Scientist: The target is a bacterial NlpC/P60 domain-containing protein: MNKNCVVKTLVANLYSEPSFKSELVTQALINENLKILETQDNWYKVKQWDNYISWIHKFYTSTKAEDLSNSWSNLDSKIKDVNSMISYANSFLGTPYLWGGKSALGFDCSGFVQTVFKMCGIYLSRDASEQIKNKNLVKIDYNDINSGDLIFFAKDNIIDHVSIYLGNGKIIHSSGSVKVENLEDNKDLYDKLYGVMSTKGLFNERIS

The starting minibinder is: MKAKLKREGNRVTFYLEIGENRFKFSLKVDKEDADRLERMYETNKDLFKLFAATLLAQQVVKAIQSQ

A model of the two together, with the target as the first chain:
Amino acid sequence: MNKNCVVKTLVANLYSEPSFKSELVTQALINENLKILETQDNWYKVKQWDNYISWIHKFYTSTKAEDLSNSWSNLDSKIKDVNSMISYANSFLGTPYLWGGKSALGFDCSGFVQTVFKMCGIYLSRDASEQIKNKNLVKIDYNDINSGDLIFFAKDNIIDHVSIYLGNGKIIHSSGSVKVENLEDNKDLYDKLYGVMSTKGLFNERIS
Amino acid sequence: MKAKLKREGNRVTFYLEIGENRFKFSLKVDKEDADRLERMYETNKDLFKLFAATLLAQQVVKAIQSQ
């Protein structure tokens, strides 16, 4: 049965189990529509727009349908281009790191990337380990990297970090906070470089 | 980035300028959430800007899904 709820708090935390003692795995924002998959006591198991499945407590929701009105006065055709994406990334500079975060209260590494690309109308998975598998990403050599490409990092072959390349050796990412740094000057991170993924295919998809 | 809020009862309108792009979108919220957004706008502009930017992403996704 396809039932929905909407988030009624400015930010709502979503958890791995129907318990506040479980891991915070992601977040949702006010008026976000969530597909209810299961109800357990005061918890909904929900599916978000990125197909991520987690649990939200009913206190943060309403089952009364309330649509966000389409009040978008200008859908700029430039919204889906690399320079705009980089501008969106820069708008979050200084936001603190939060494991499971994807809101103004904090981002984890993949939540930041997901949010920035979502502002371009580009859908990425919630976790970095799934983001790298996107069919429109193409693995390239580091020496062929361009602004807007993604760099993934791993420890013991487990992908645990992602960043956006800005050009001239610089990346922007959520690591302690959303910040810009020269990648090769961060030796610990640079030594964990797992793969470089061209995002050209993501920006060639049409939006209207 | 610049962000502004305009409130008309239970409707709040966000105006954002990010780079060369300008956006305008509205939410219908209850009184308590409108009060909270207005307080955020008045007392913590930096947090308000970040929140407005994350809501922009939600608006973009909704527009695409309706196509």

All structures and outcomes here come from computed models scored at the interface, not from measurements.

What does A57M do to the binder?

Colleague: It is far inferior to the starting design by the score. Ala57, on the binder's second helix, rests against target Met119. With methionine there, no reliable binding pose emerges, which suggests too little room for a long side chain.

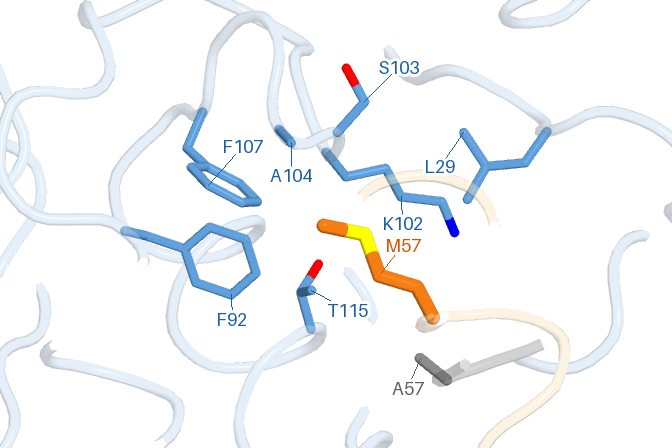
A57M is shown with target residues including Phe92 and Thr115, with the old side chain gray, the new one orange and the target blue. Each close-up shows one of several predicted models, with close polar atoms joined by dashes; the description keeps to bonds found in a majority of the models.

Scientist: What about K45F/A63L/S66R, all on that helix?

Colleague: This mutant is superior by the score and becomes the parent. Ala63 has no consistent contact, whereas leucine reaches target Trp72, and binder Ile64 picks up target Ile207. Positions 45 and 66 make no lasting contact before or after. Leucine against an aromatic ring is a plausible gain, though no mutation is tested alone.

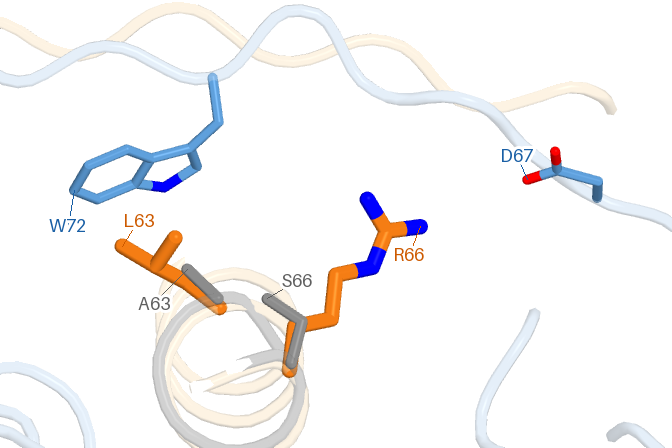
A63L and S66R are shown with target Asp67 and Trp72.

Scientist: And F51T/A57R on that parent?

Colleague: The score puts it far below the parent. Binder Phe51 covers target Leu10, Val11, Ala104 and Leu105, while Ala57 meets target Lys118 and Met119. The mutant has no convincing pose. Threonine probably leaves that nonpolar patch poorly covered, and arginine brings bulk and positive charge beside a lysine.

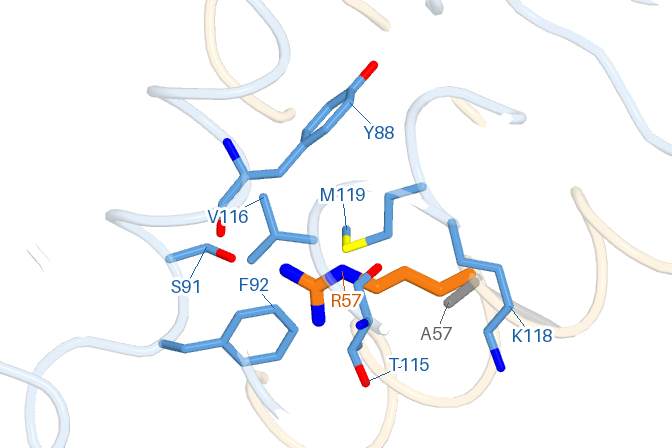
A57R, overlaid on the parent's pose, is shown with target residues including Lys118 and Met119.

Scientist: How does T54Y/V60L/I64L fare?

Colleague: It is far inferior by the score. In the parent, Thr54 sits against target Phe92, Ser103 and Phe107, Val60 against target Trp72, Ile79 and Met119, and Ile64 against target Gly121, Tyr123 and Ile207. The mutant cannot be placed with confidence. A tyrosine ring may overfill the threonine's site, but either leucine could also contribute.

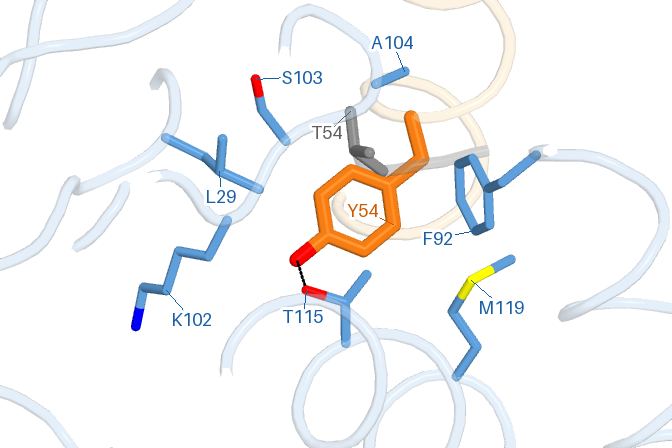
T54Y is shown with target residues including Phe92, Ser103 and Ala104.

Scientist: What happens with L37A/Q58H/V60Y?

Colleague: By the score, it falls far short of the parent. Shortening Leu37, on the binder's first helix, gives up target Leu10. Gln58 hydrogen-bonds to the backbone of target Ile30 and touches Glu32; histidine instead meets target Leu29 and makes a backbone hydrogen bond with Trp72. Tyr60 leaves valine's nonpolar partners for target Asp76. The binder shifts and loses its Arg22 salt bridge to that aspartate, so the new contacts seem to reflect displacement more than a closer fit.

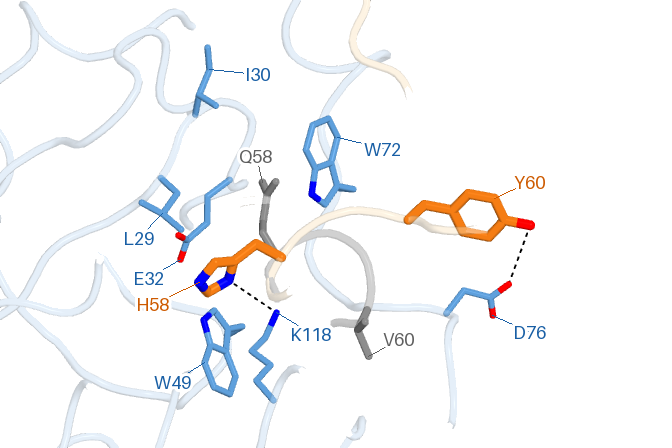
Q58H and V60Y are shown with target residues including Ile30, Trp72 and Asp76.

Scientist: What does L50K do alone?

Colleague: It proves superior by the score and is carried forward. Leu50, on the second helix, touches target Phe92 and Ala104. Lysine keeps Phe92 and adds a hydrogen bond to the backbone of target Leu93. Its carbon chain can lie along the ring while its amino group reaches a carbonyl, which probably explains the gain, even though this model lacks the Arg22 salt bridge.

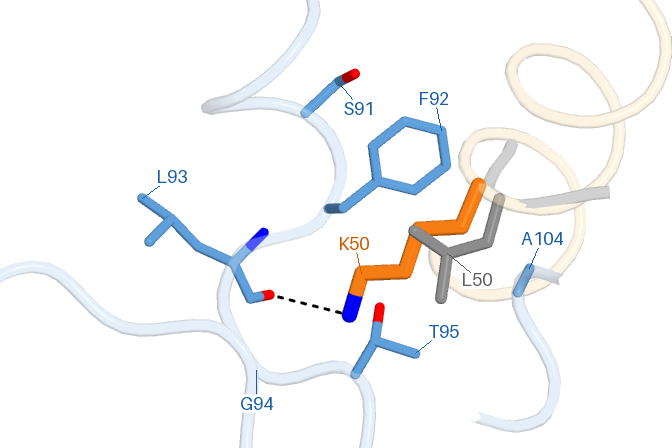
L50K is shown with target residues including Phe92, Leu93 and Ala104.

Scientist: And L55V?

Colleague: The score is essentially unchanged, so the parent stays. Binder Leu55 leans on target Leu29, while the shorter valine only grazes Leu29 and Ile30. Binder Ile64 gains target Trp49 and Lys118, and Phe51 loses target Ala104. Position 55 apparently tolerates a smaller nonpolar residue.

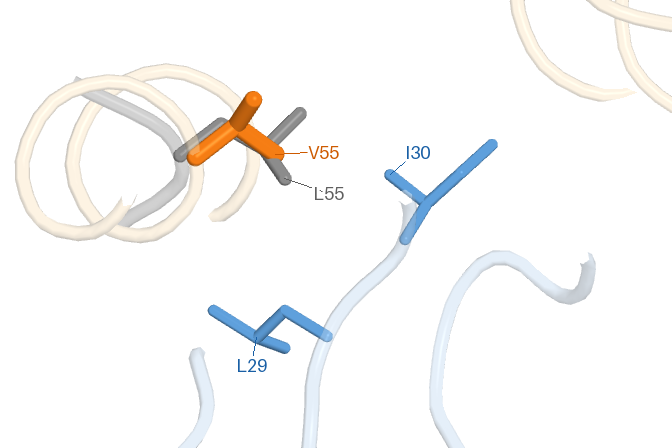
L55V is shown with target Leu29 and Ile30.

Scientist: Where does F23L/K28L/K50Q land?

Colleague: It is inferior to the parent by the score. On the binder's third strand, position 23 trades target Ile79 for Leu75, and position 28 goes from no regular contact to brushing target Asn31. Gln50 keeps lysine's contacts and adds a hydrogen bond to target Thr95. Losing the Phe23 ring or the lysine charges may be the cost; an extra hydrogen bond does not guarantee improvement.

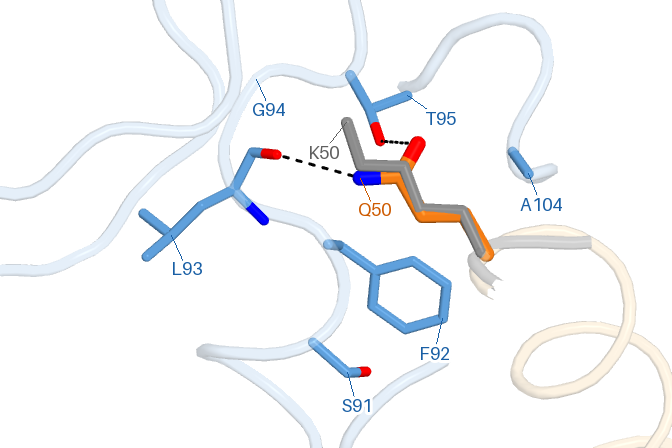
K50Q is shown with target residues including Phe92, Leu93 and Thr95.

Scientist: How about L27W/K50D/L55S?

Colleague: That combination is far inferior by the score, and no dependable pose is found. Leu27, on the third strand, only skims target Ile30 and Asn31, and tryptophan is much bulkier. Aspartate cannot donate Lys50's hydrogen bond to target Leu93, and serine removes the nonpolar surface facing target Leu29. Any of these could be responsible.

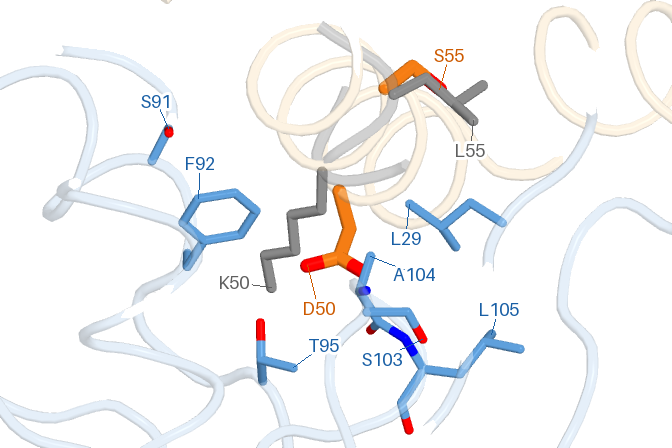
K50D and L55S, overlaid on the parent's pose, are shown with target residues including Leu29 and Phe92.

Scientist: What comes of K50S/T54I?

Colleague: The score rates it far inferior. Binder Ser50 touches only target Ala104, giving up Phe92 and the Leu93 hydrogen bond. Ile54 adds packing against target Phe92 and Phe107 but lacks the hydroxyl that lets Thr54 bond to the backbone of target Ala104. The added packing seems not to repay the lost backbone bonds.

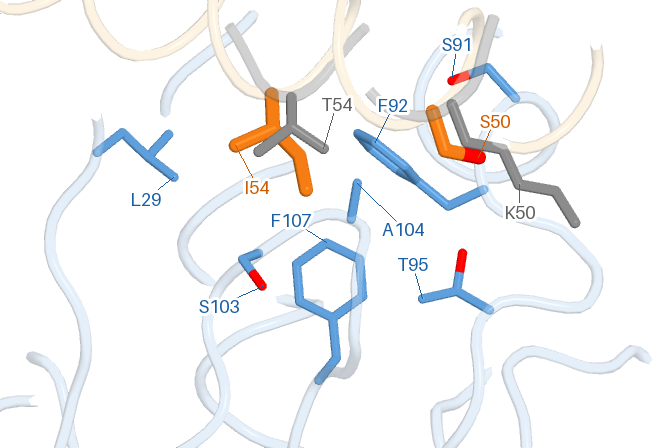
T54I and K50S are shown with target residues including Phe92, Ala104 and Phe107.

Scientist: And T54S/Q59E?

Colleague: This mutant is level with the parent by the score and is not kept. Binder Ser54 loses target Leu29 but retains Ser103 and the Ala104 hydrogen bond. Position 59 stays peripheral, going from a glancing contact with target Trp72 to similarly light ones with Asn31, Ser69, Ser71 and Ser73. At 54, small size and a hydroxyl appear to matter more than the methyl group.

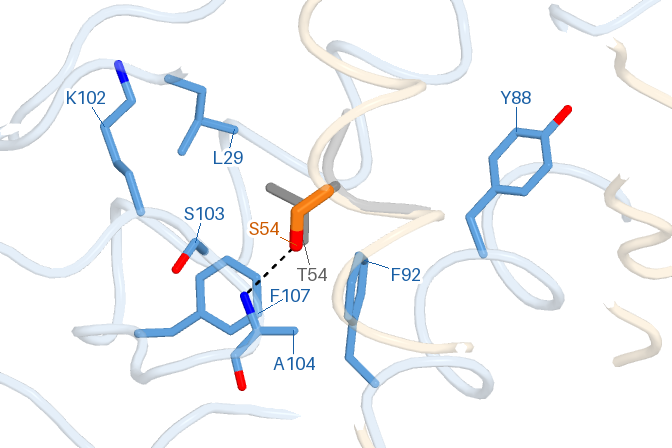
T54S is shown with target residues including Leu29, Ser103 and Ala104.

Scientist: What is the result for K24N/A57L?

Colleague: It is far inferior by the score. Neither side chain at 24, on the third strand, holds a target contact. Leu57 reaches target Thr115 and Lys118 as well as alanine's partner Met119, but the binder moves. As with methionine, extra bulk here probably keeps the helix from seating.

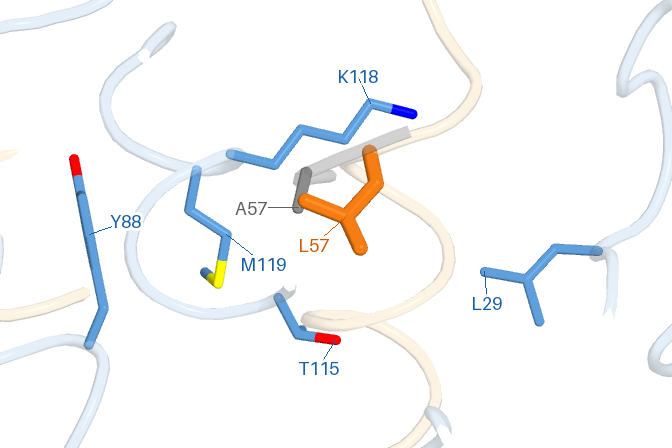
A57L is shown with target residues including Thr115, Lys118 and Met119.

Scientist: What does L47Y/V60A do?

Colleague: By the score it is superior, and it becomes the parent. On the second helix, Tyr47 keeps leucine's contact with target Leu105 and adds Ala104. Val60 only grazes the target in the preceding parent, whereas alanine settles against target Met119, and binder Ile64 gains target Trp49, Lys118 and Ile122. A smaller residue may let the helix lie closer, though the tyrosine could equally supply the gain.

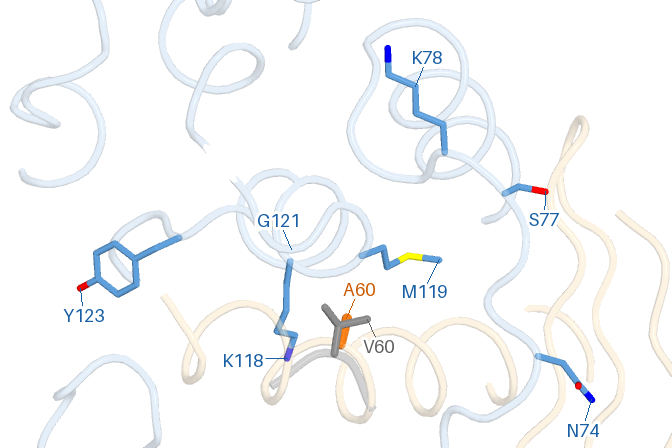
V60A is shown with target residues including Lys118, Met119 and Tyr123.

Scientist: How does L37V/A57P/Q59F compare?

Colleague: It comes out inferior by the score. Binder Val37 still meets target Leu10, and Pro57 keeps target Met119 while adding Lys118. Gln59 now rests on target Trp72, but phenylalanine merely brushes Leu75. Binder Val61 and Ile64 both lose target Trp49. Proline is compact but lacks the backbone NH that a helix uses, so distortion is one possible cause.

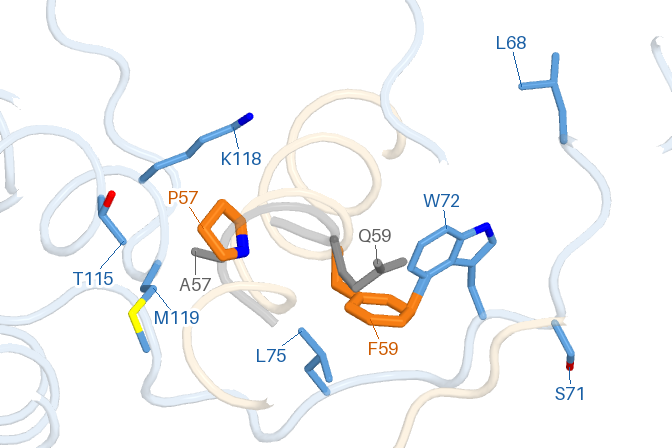
A57P and Q59F are shown with target residues including Trp72, Leu75 and Met119.

Scientist: And F25Y/K50P?

Colleague: The score places it far beneath the parent. Phe25, on the third strand, lies against target Trp72, a contact tyrosine loses. Pro50 touches target Phe92 and Ala104 but cannot make lysine's hydrogen bond. The binder shifts, separating Phe23 from target Ile79 and Ala60 from target Met119. Either the added hydroxyl or the helical proline could unsettle the fit.

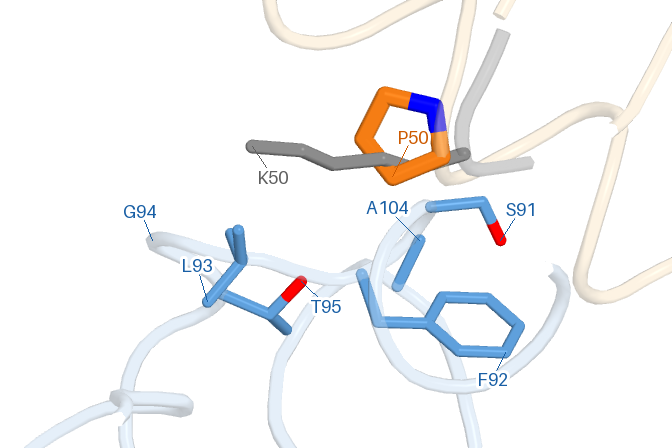
K50P is shown with target residues including Phe92, Leu93 and Ala104.

Scientist: What about I18L/R22L/K50W?

Colleague: It is far inferior by the score, with no trustworthy pose. Ile18, on the second strand, meets target Ser87 and Tyr88, and Arg22 has its salt bridge to target Asp76 in this parent. Leu22 cannot pair with that charge, and Trp50 is unlikely to reproduce lysine's flexible reach to target Leu93. The separate effects are unresolved.

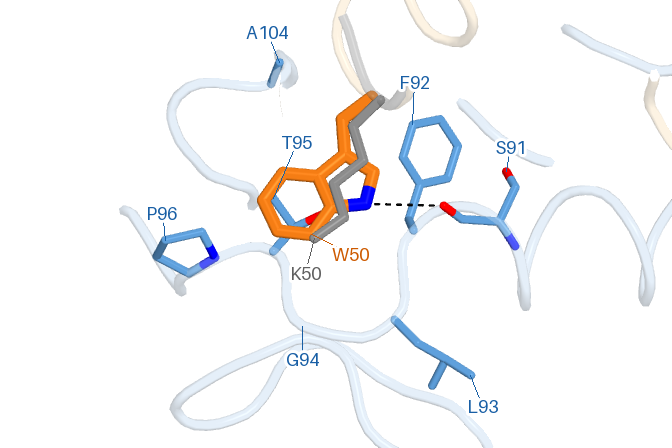
K50W is shown with target residues including Phe92, Leu93 and Pro96.

Scientist: How does I18F/N21S/Q59E do?

Colleague: The mutant is inferior by the score. Binder Phe18 keeps target Tyr88 but exchanges Ser87 for Met119. Asn21, on the third strand, hydrogen-bonds to target Ser84 and Tyr88; serine loses both and touches Asp76. Glu59 swaps target Trp72 for a hydrogen bond to Ser71. Since Q59E appears in an earlier mutant with no net effect, the strand mutations are the likelier cause.

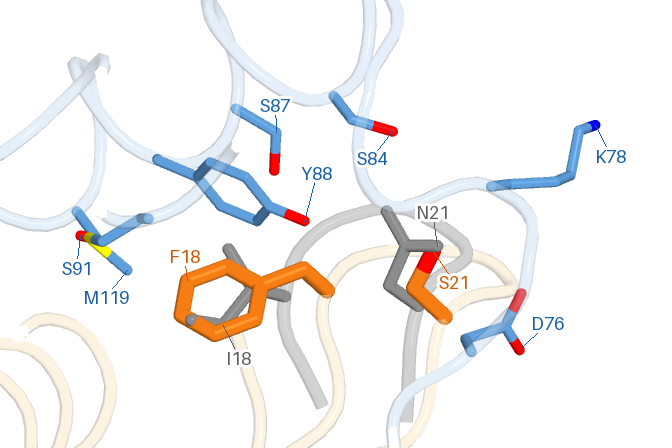
I18F and N21S are shown with target residues including Asp76, Ser84 and Tyr88.

Scientist: And L37W?

Colleague: By the score, it is far inferior. Tryptophan still touches target Leu10, as leucine does, but the pose changes. Binder Asp33 loses target Leu10, Val29 loses target Ile30 and Val61 loses target Trp49. The large ring probably pushes the first helix out of place.

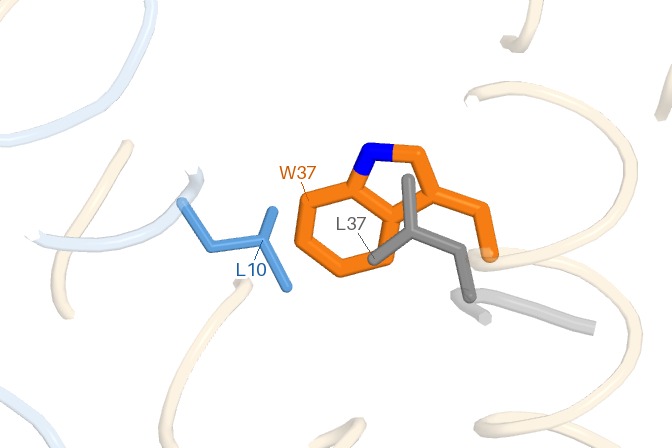
L37W is shown with target Leu10.

Scientist: Which design is best overall?

Colleague: The parent carrying K45F/L47Y/L50K/V60A/A63L/S66R, which is far superior to the start by the score and has a confidently predicted interface: MKAKLKREGNRVTFYLEIGENRFKFSLKVDKEDADRLERMYETNFDYFKKFAATLLAQQAVKLIQRQ

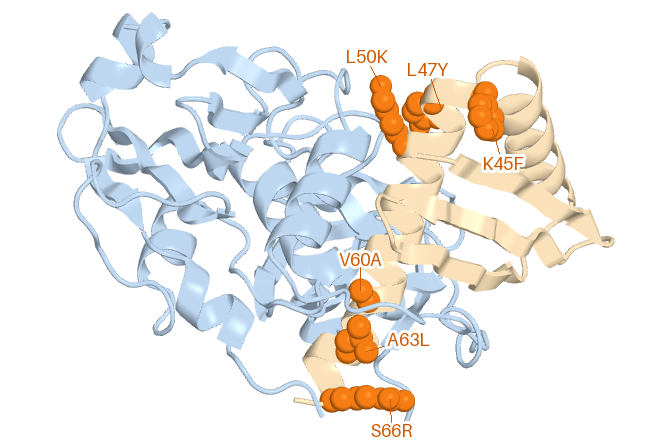
The whole final complex is shown with the target pale blue, the binder pale orange and side chains that differ from the start as orange spheres.

Scientist: So what does this target want from a binder?

Colleague: The predictions favor a closely seated second helix, with small residues at its center. That means alanine at 57 and probably at 60, facing target Met119, and threonine or serine at 54, near target Ser103 and Ala104. Lysine suits position 50, combining contact with target Phe92 and a bond to the Leu93 backbone.

Around these, the best model uses larger side chains: Tyr47 and Phe51 by target Ala104, Leu63 on target Trp72, and Ile64 near target Trp49 and Tyr123. Position 55 accepts leucine or valine, and Leu37 covers target Leu10. On the strands, Ile18, Phe23 and Phe25 pack against the target, Asn21 supplies hydrogen bonds, and Arg22 pairs with target Asp76. Most of these preferences rest on combined mutations and remain tentative.

The predictions argue most directly against bulk at 57 and tryptophan at 37. Larger residues at 54 or 60, helical prolines and replacements for Lys50 also appear only in inferior mutants. Added contacts are not expected to strengthen binding if they displace the binder.